# Nanobody variants against an HTH deoR-type domain-containing protein from Dactylosporangium

Target sequence: MTGAITVLPELRHRWIVEQVLTVGAVTVREVAQRFHVSASTANRDCDRVGTRIGRRVHGGIVRDPL

Starting nanobody, numbered sequentially along its chain: QVQLVESGGGSVQAGGSLRLSCAASGVTPSLYLIGWFRQAPGKQREFVAAIDELFGTTYYADSVKGRFTITRDNAKNTMYLQMDSLKPEDTAVYYCNARRRDSGLRKYDYWGQGTQVTVSS

Folding the sequences together gives this model.
Amino acid sequence: MTGAITVLPELRHRWIVEQVLTVGAVTVREVAQRFHVSASTANRDCDRVGTRIGRRVHGGIVRDPL
Amino acid sequence: QVQLVESGGGSVQAGGSLRLSCAASGVTPSLYLIGWFRQAPGKQREFVAAIDELFGTTYYADSVKGRFTITRDNAKNTMYLQMDSLKPEDTAVYYCNARRRDSGLRKYDYWGQGTQVTVSS
Repeated sequence: MTGAITVLPELRHRWIVEQVLTVGAVTVREVAQRFHVSASTANRDCDRVGTRIGRRVHGGIVRDPL
Repeated sequence: QVQLVESGGGSVQAGGSLRLSCAASGVTPSLYLIGWFRQAPGKQREFVAAIDELFGTTYYADSVKGRFTITRDNAKNTMYLQMDSLKPEDTAVYYCNARRRDSGLRKYDYWGQGTQVTVSS
């Protein structure tokens, strides 16, 4: 019943932010694969994170160009 | 016109401390301050520290964790970087970064001119 929700959203969001700040991008696929969540959940995670530190694009988040 | 103004850089001995400030000036009060990046000679600009206003979380590059502390004063639209236990490898030009919250063109992404931090052994 509860096994599908063992990954905390806060953990996923922290990782996404760290990837964008350090690497410069993250994809929805990477989030879904890393945390074993649906593409829908990974998209929602990116939507919530992307408005803070980067640009939300189709399929992920990128840092703004210089 | 908006400008980001960094201050607080300088020269210190290894083990010393400095405090950087970044303030937005101009007519655009809706800037979201993101954090600090640095660029050493011959290297790419790299992430140092950021603060996530939405979740209240701070982020640090591994190389500065435990030594640097970022804070933000939202009312003054100013952020600070306290740098303790400085090392020669921290020598760089430090840039603050800010962004308008609407997604967009790179013209909405603002960088300061940078402040030099030099750490001698």

All structures and binding changes here are computed from predicted interfaces, and none is measured.

## Tryptophan in place of Tyr32, isoleucine in place of Leu54, asparagine in place of Tyr59, leucine in place of Gly104

Q: In the nanobody, Tyr32 (CDR1) rests on target Arg52, which Leu54 (CDR2) only grazes. Tyr59 (CDR2) covers target Arg14, Val17, Glu18 and Leu21, while Gly104 (CDR3) has no steady partner. How does this variant fare?

A: It ranks far worse, so the starting design remains the running best. No reliable pose emerges. Asparagine is probably too small and polar to cover Tyr59's helical patch, though any of the four replacements could contribute.

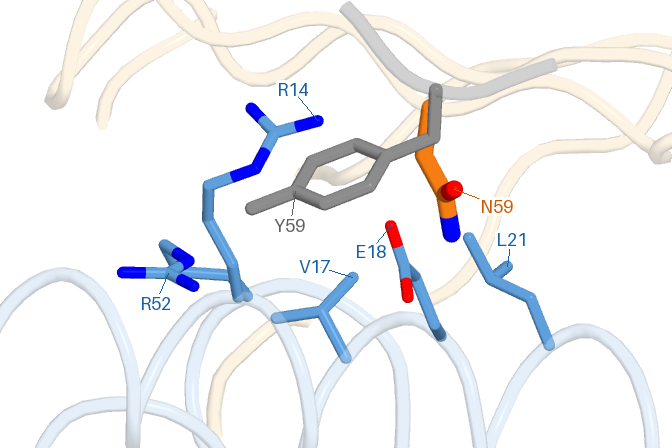
Asparagine in place of Tyr59, overlaid on the earlier pose near target Arg14, Val17, Glu18 and Leu21, with the old side chain gray, the new orange and target residues blue. Throughout, dashed lines are the polar contacts of just the one model drawn; the text counts only contacts that most of the models share.

## Leucine in place of Tyr59, arginine in place of Gly104

Q: Tyr59 lies across the target helix, and Gly104 makes no lasting contact. What do these replacements do?

A: The pair is predicted to be very harmful, and the binder's position becomes uncertain. Leucine is hydrophobic but may lack the ring's reach. Arginine also adds positive charge against an arginine-rich target.

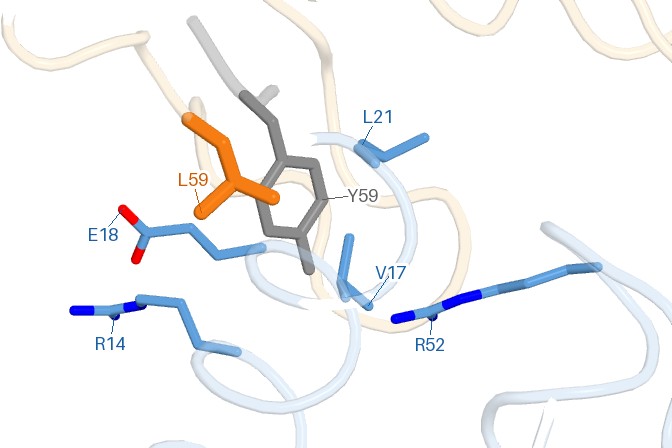
Leucine in place of Tyr59, near target Arg14, Val17, Glu18 and Leu21.

## Tyrosine in place of Phe55, glycine in place of Leu105

Q: Phe55 (CDR2) brushes target Arg52, and Leu105 (CDR3) has no regular partner. How does the variant rank?

A: It ranks worse, with no dependable pose. The old contacts offer little explanation. Glycine might loosen CDR3, but its effect cannot be separated from the tyrosine's.

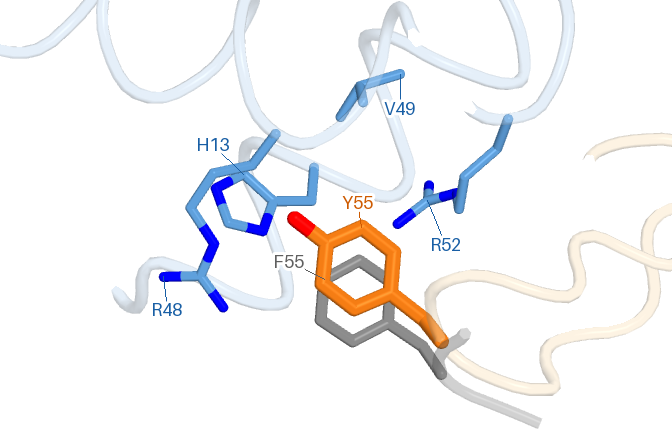
Tyrosine in place of Phe55, overlaid on the earlier pose near target His13, Arg48, Val49 and Arg52.

## Tryptophan in place of Phe55, histidine in place of Arg101

Q: Phe55 just reaches target Arg52, and Arg101 (CDR3) just reaches target Thr51. What follows from replacing both?

A: The variant underperforms in silico and finds no convincing placement. Tryptophan may be too bulky here, but such faint contacts leave the cause open.

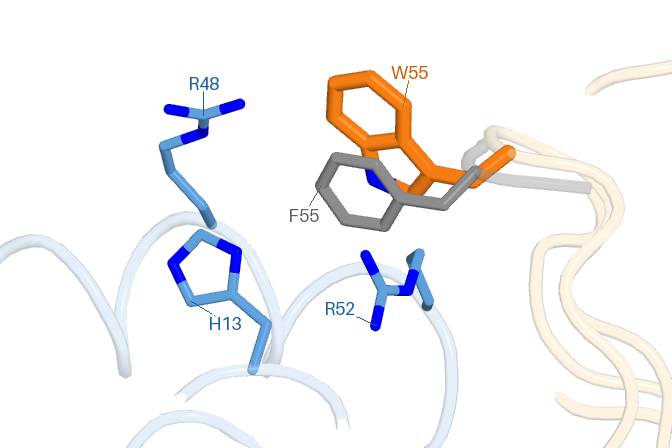
Tryptophan in place of Phe55, overlaid on the earlier pose near target His13, Arg48 and Arg52.

## Aspartate in place of Thr57, arginine in place of Gly104

Q: Thr57 (CDR2) grazes target Arg14, while Gly104 holds no contact. What is the effect of two new charges?

A: Together they are predicted to be harmful. Aspartate could in principle pair with target Arg14, but no trustworthy pose supports this. Losing the glycine may matter too.

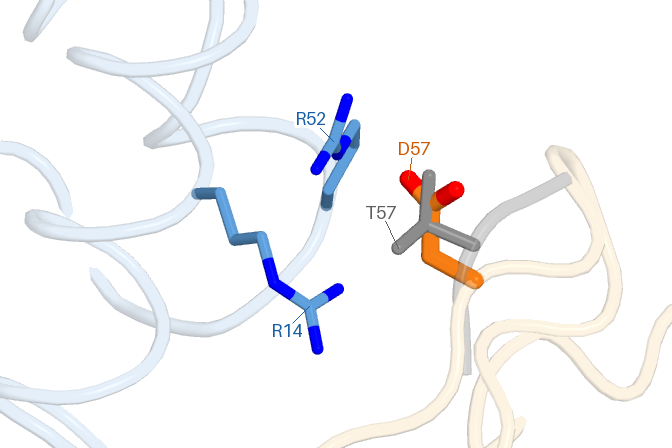
Aspartate in place of Thr57, near target Arg14 and Arg52.

## Leucine in place of Gly104

Q: Gly104 has no steady contact with the target. What happens when it alone changes?

A: The design ranks worse and loses its well-defined pose. Contacts do not explain this. Glycine may allow a bend that CDR3 needs, which could also account for part of the earlier losses involving this position.

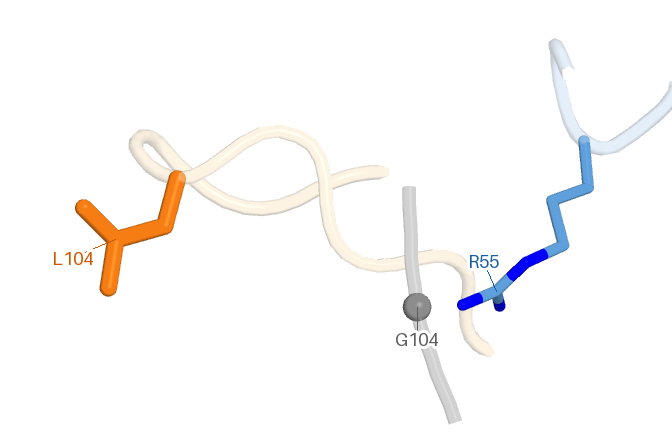
Leucine in place of Gly104, overlaid on the earlier pose near target Arg55.

## Proline in place of Ala50, leucine in place of Phe55, asparagine in place of Arg99, lysine in place of Arg101

Q: Ala50 (CDR2) sits against target Leu21. Arg99 (CDR3) hydrogen-bonds to the backbone of target Gly54 and forms a salt bridge with target Asp64. Phe55 and Arg101 lightly touch target Arg52 and Thr51, respectively. What is predicted?

A: The variant underperforms badly in silico, without a credible pose. Asparagine lacks arginine's reach and charge, and proline may distort the backbone at position 50, but neither is tested alone.

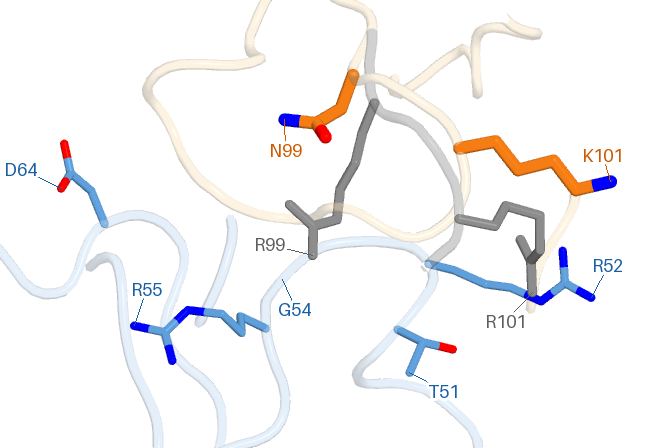
Asparagine in place of Arg99 and lysine in place of Arg101, near target Thr51, Arg52, Gly54 and Asp64.

## Leucine in place of Tyr59, valine in place of Leu105

Q: Tyr59 spans target Arg14, Val17, Glu18 and Leu21, whereas Leu105 has no stable partner. Where does this pair land?

A: It ranks far worse, and the pose is unresolved. Leucine at position 59 has now accompanied two large drops alongside different replacements, which suggests the ring matters.

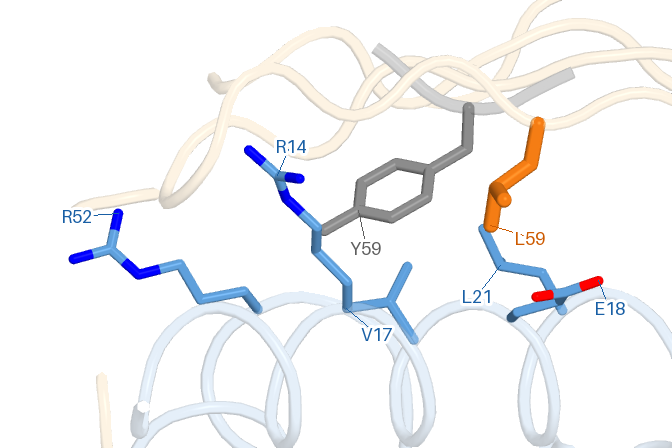
Leucine in place of Tyr59, beside target Arg14, Val17, Glu18 and Leu21.

## Methionine in place of Leu54, leucine in place of Tyr59, alanine in place of Arg101, isoleucine in place of Ser103

Q: Tyr59 lies on the target helix, Leu54 skims target Arg52, and Arg101 skims target Thr51. Ser103 (CDR3) has no consistent contact. How does this combination do?

A: It is predicted to be harmful, again with no firm pose. The drop is smaller than in the other variants with Leu59, so the accompanying replacements may partly offset the missing ring.

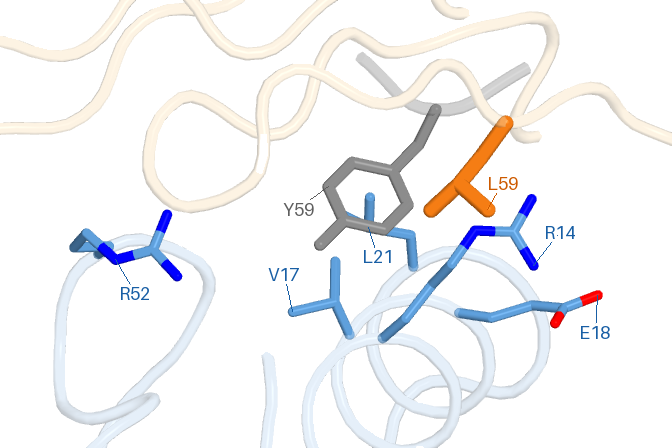
Leucine in place of Tyr59, shown with target Arg14, Val17, Glu18 and Leu21.

## Isoleucine in place of Asp52, glutamate in place of Leu105

Q: The nanobody's Asp52 (CDR2) forms a salt bridge with target Arg52, and Leu105 has no steady contact. What does moving the negative charge do?

A: The variant outperforms the start in silico and becomes the running best. Ile52 packs against target Ile53, while Glu105 finds no partner. Phe55 gains target Arg48 and Arg99 gains target Ile53, though framework Trp111 loses target Leu66. Hydrophobic packing may suit position 52 better than a salt bridge, although Glu105 could contribute indirectly.

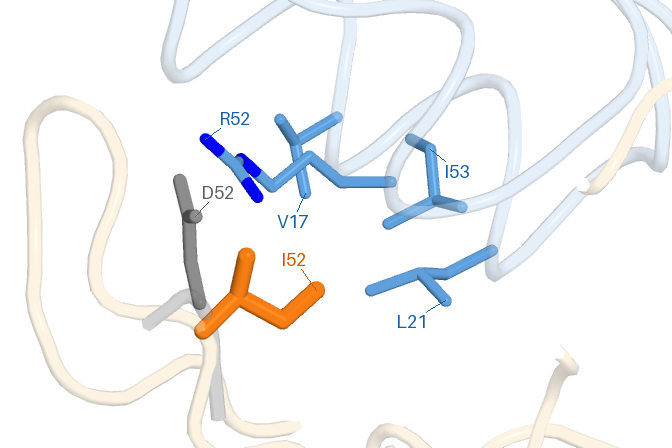
Isoleucine in place of Asp52, near target Val17, Leu21, Arg52 and Ile53.

## Leucine in place of Tyr32, tyrosine in place of Phe55, serine in place of Thr57, asparagine in place of Asp109

Q: Tyr32 now grazes target Arg52, Phe55 rests on target His13 and Arg48, and Thr57 has no steady contact. Asp109 (CDR3) pairs with target Arg63 but lies near the like-charged target Asp64. How does the variant compare?

A: It ranks better, and all four replacements join the running best. In a shifted pose, Leu32 packs against target Arg52 and Ser57 brushes target Arg14. Tyr55 meets target Glu10 and His13, hydrogen-bonding to the latter. Asn109 rests on target Asp64, and framework Phe37 and Arg45 reach target Leu66.

The new hydrogen bond and reduced repulsion are plausible contributors. Tyr55 appeared earlier in a variant that ranked worse, so any benefit seems to depend on context.

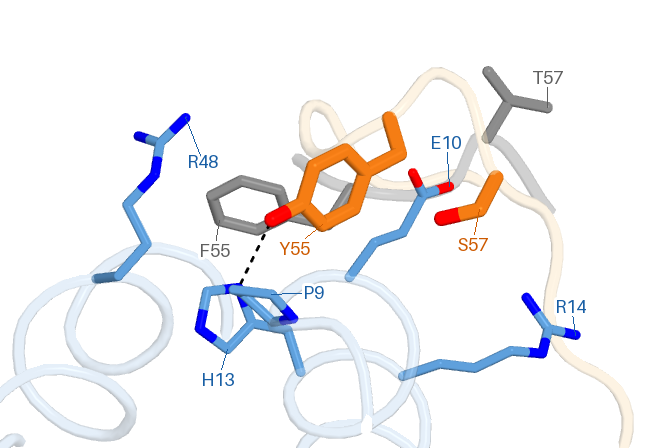
Tyrosine in place of Phe55 and serine in place of Thr57, near target Glu10, His13, Arg14 and Arg48.

## Phenylalanine in place of Leu32, arginine in place of Tyr55, tyrosine in place of Arg101, phenylalanine in place of Asn109

Q: Leu32 contacts target Arg52, whose positive charge is close to that of Arg101. Tyr55 holds target Glu10 and His13, and Asn109 meets target Asp64. What comes of these replacements?

A: They are predicted to be strongly harmful, leaving no reliable pose. Three new rings may crowd the interface, and arginine may fit poorly beside target His13. The blame cannot be divided.

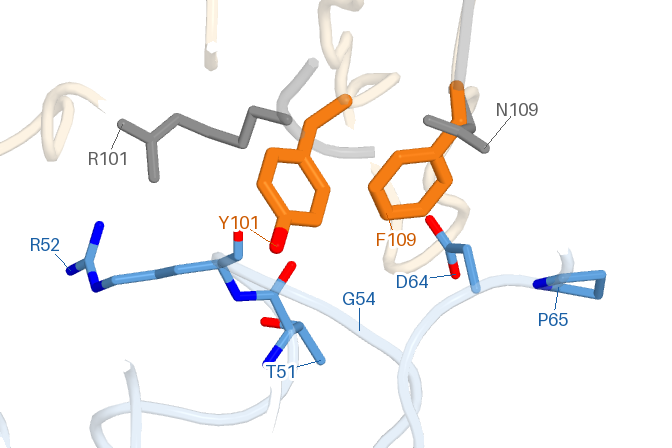
Phenylalanine in place of Asn109 and tyrosine in place of Arg101, overlaid on the earlier pose near target Thr51, Arg52 and Asp64.

## Leucine in place of Ile52, threonine in place of Leu54, tyrosine in place of Thr58, phenylalanine in place of Tyr59

Q: Within CDR2, Ile52 touches target Ile53, and Leu54 touches target Arg52. The Thr58 backbone hydrogen-bonds to target Arg14, and Tyr59 covers target Arg14, Val17 and Glu18. What is the outcome?

A: The variant ranks worse. Leu52 and Tyr58 keep the old contacts, Thr54 hydrogen-bonds to target Arg52, and Phe59 adds target Leu21. However, the nanobody's Glu53 loses its salt bridge and backbone hydrogen bond to target Arg52, and Tyr55 leaves target Glu10. These losses may outweigh the gains.

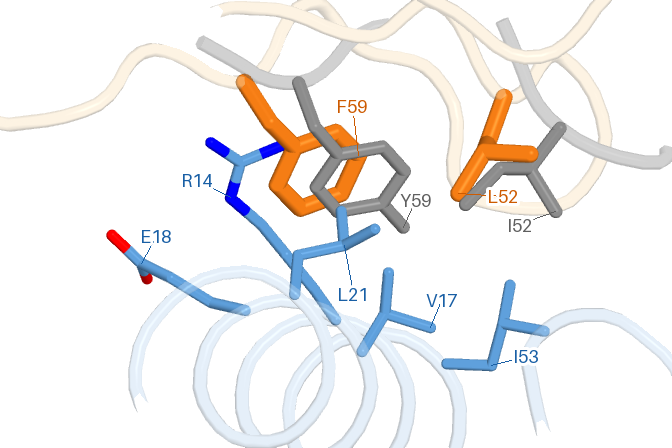
Phenylalanine in place of Tyr59 and leucine in place of Ile52, near target Arg14, Val17, Glu18, Leu21 and Ile53.

## Methionine in place of Ile52

Q: Ile52 packs against target Ile53. How does an unbranched side chain fare?

A: It is predicted to be helpful and enters the running best. Met52 reaches target Val17 and Arg52 as well as Ile53, so its length and flexibility probably fill the space better. Ser57 gains a hydrogen bond to target Arg14 and Lys65 a salt bridge with target Glu18, though the nanobody's Glu53 loses its backbone bond to target Arg52.

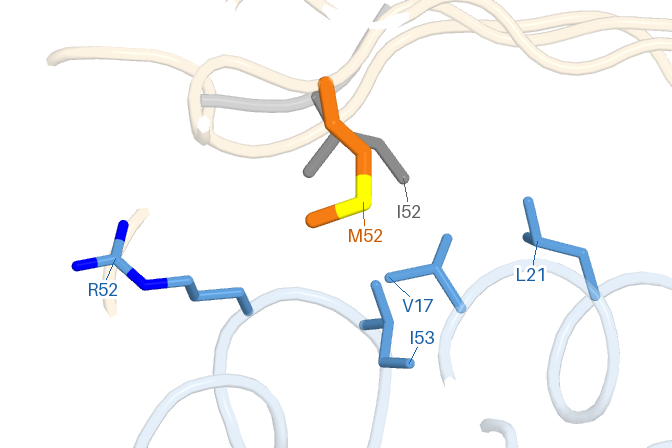
Methionine in place of Ile52, near target Val17, Leu21, Arg52 and Ile53.

## Serine in place of Leu32, phenylalanine in place of Tyr55, aspartate in place of Gly104, aspartate in place of Asn109

Q: Leu32 leans on target Arg52, Tyr55 on target Glu10 and His13, and Asn109 on target Asp64. Gly104 has no partner. How does this set rank?

A: It ranks far worse. Ser32 and Asp104 make no steady contact, and Phe55, lacking the hydroxyl, loses target His13 and only grazes target Glu10. Asp109 regains its salt bridge with target Arg63, but this apparently cannot offset the lost contacts and the loss of Gly104.

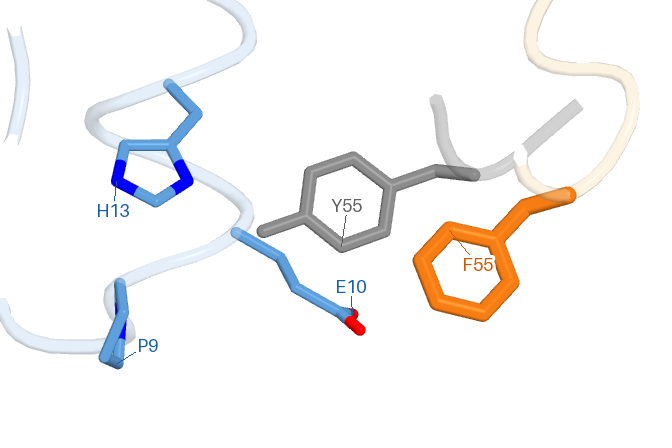
Phenylalanine in place of Tyr55, near target Pro9, Glu10 and His13.

## Tryptophan in place of Tyr55, arginine in place of Tyr59, tyrosine in place of Arg99, lysine in place of Arg101

Q: Tyr55 and Tyr59 line the target helix. Arg99 hydrogen-bonds to the backbone of target Thr51 and Gly54, packs on target Ile53 and pairs with target Asp64. Arg101 sits near target Arg52. What results?

A: The variant underperforms in silico, and the pose moves. Trp55 takes over target Arg14, Val17 and Glu18, while Arg59 holds only target Glu18, through a salt bridge. Tyr99 meets target Leu21, Arg63 and Asp64 and bonds to the target's Ile53 backbone. Lys101 grazes target Arg52. The new arrangement seems a poorer substitute for the old anchors.

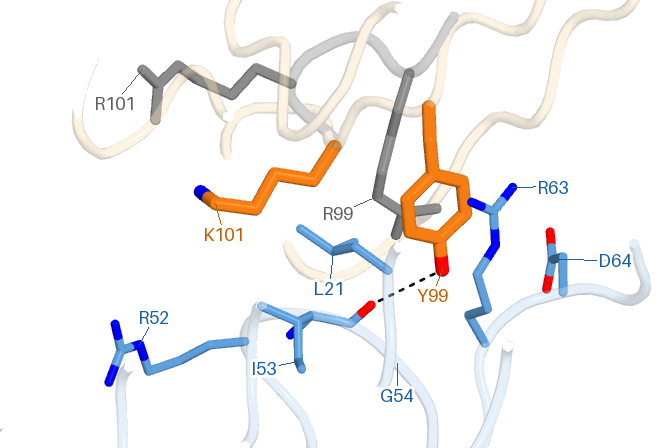
Tyrosine in place of Arg99 and lysine in place of Arg101, with the old binder overlaid on the new pose, near target Leu21, Arg52, Ile53, Arg63 and Asp64.

## Aspartate in place of Leu33, aspartate in place of Arg99

Q: Leu33 (CDR1) packs against target Ile53, and Arg99 links the target's Thr51 to Gly54 loop with target Asp64. What do two acidic side chains do here?

A: They are predicted to be very harmful. The pose shifts, Asp99 has no steady contact, and Asp33 merely brushes target Arg52, which Leu32 and Met52 both lose. Short acids probably suit neither hydrophobic target Ile53 nor negative target Asp64.

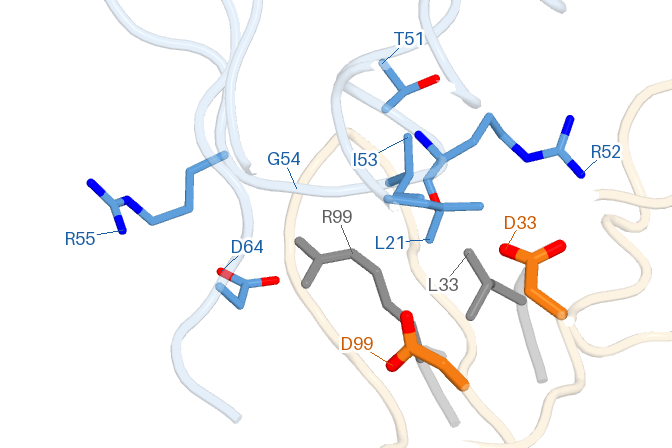
Aspartate in place of both Arg99 and Leu33, near target Thr51, Arg52, Ile53, Gly54 and Asp64.

## Glutamate in place of Leu32, proline in place of Arg101

Q: Leu32 packs against target Arg52, and Arg101 places a like charge near it. How does this pair fare?

A: It outperforms the running best in silico, and both replacements are kept. Glu32 forms a salt bridge with target Arg52. Pro101 packs against that arginine, and its backbone hydrogen-bonds to target Thr51. Arg106 gains target Asp64, while Leu33 loses target Ile53 and the nanobody's Glu53 loses its salt bridge. Exchanging repulsion for attraction around target Arg52 is the likely reason, though neither replacement is isolated.

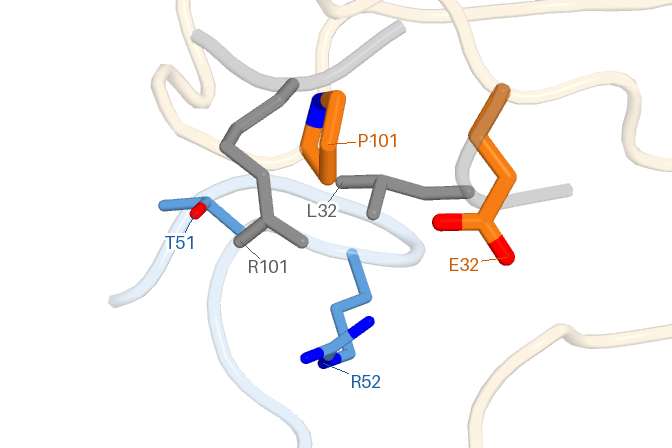
Proline in place of Arg101 and glutamate in place of Leu32, beside target Thr51 and Arg52.

## The final design

This last variant is the best overall. It ranks far better than the start and has a confidently predicted interface. It carries Glu32, Met52, Tyr55, Ser57, Pro101, Glu105 and Asn109.

Final sequence: QVQLVESGGGSVQAGGSLRLSCAASGVTPSLELIGWFRQAPGKQREFVAAIMELYGSTYYADSVKGRFTITRDNAKNTMYLQMDSLKPEDTAVYYCNARRPDSGERKYNYWGQGTQVTVSS

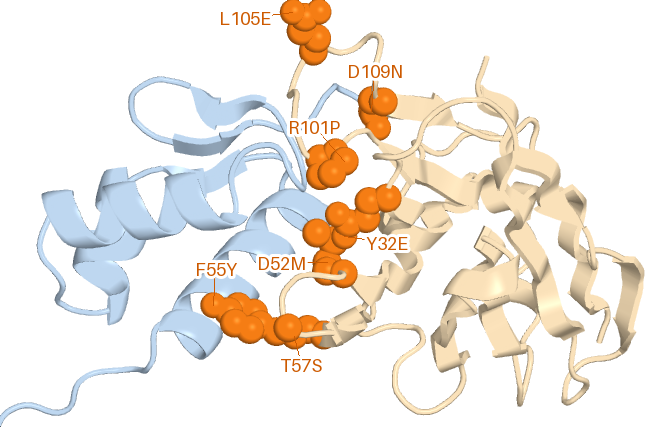
The final complex, with the target pale blue, the binder pale orange and side chains that differ from the start as orange spheres.

## What this target wants from a binder

Along the target helix, the predictions favor tyrosine at binder position 59, covering target Arg14, Val17, Glu18 and Leu21. Tyr55 adds a hydrogen bond to target His13, Ser57 meets target Arg14, and Ala50 and framework Phe47 lie against target Leu21.

Around target Arg52 and Ile53, they favor an acid at binder position 32, a flexible hydrophobic side chain at 52, and proline at 101. Binder Arg99 suits this loop, probably because its long side chain can both pack and hydrogen-bond to the target's backbone. Further along, neutral Asn109 hydrogen-bonds to target Asp64, and framework Phe37 and Trp111 cover target Leu66.

The predictions argue against replacing binder Tyr59, Arg99 or Gly104, and against giving up good packing for a single salt bridge. Most of these preferences come from combined replacements, and only the gain from Met52 and the loss from Leu104 are seen in isolation.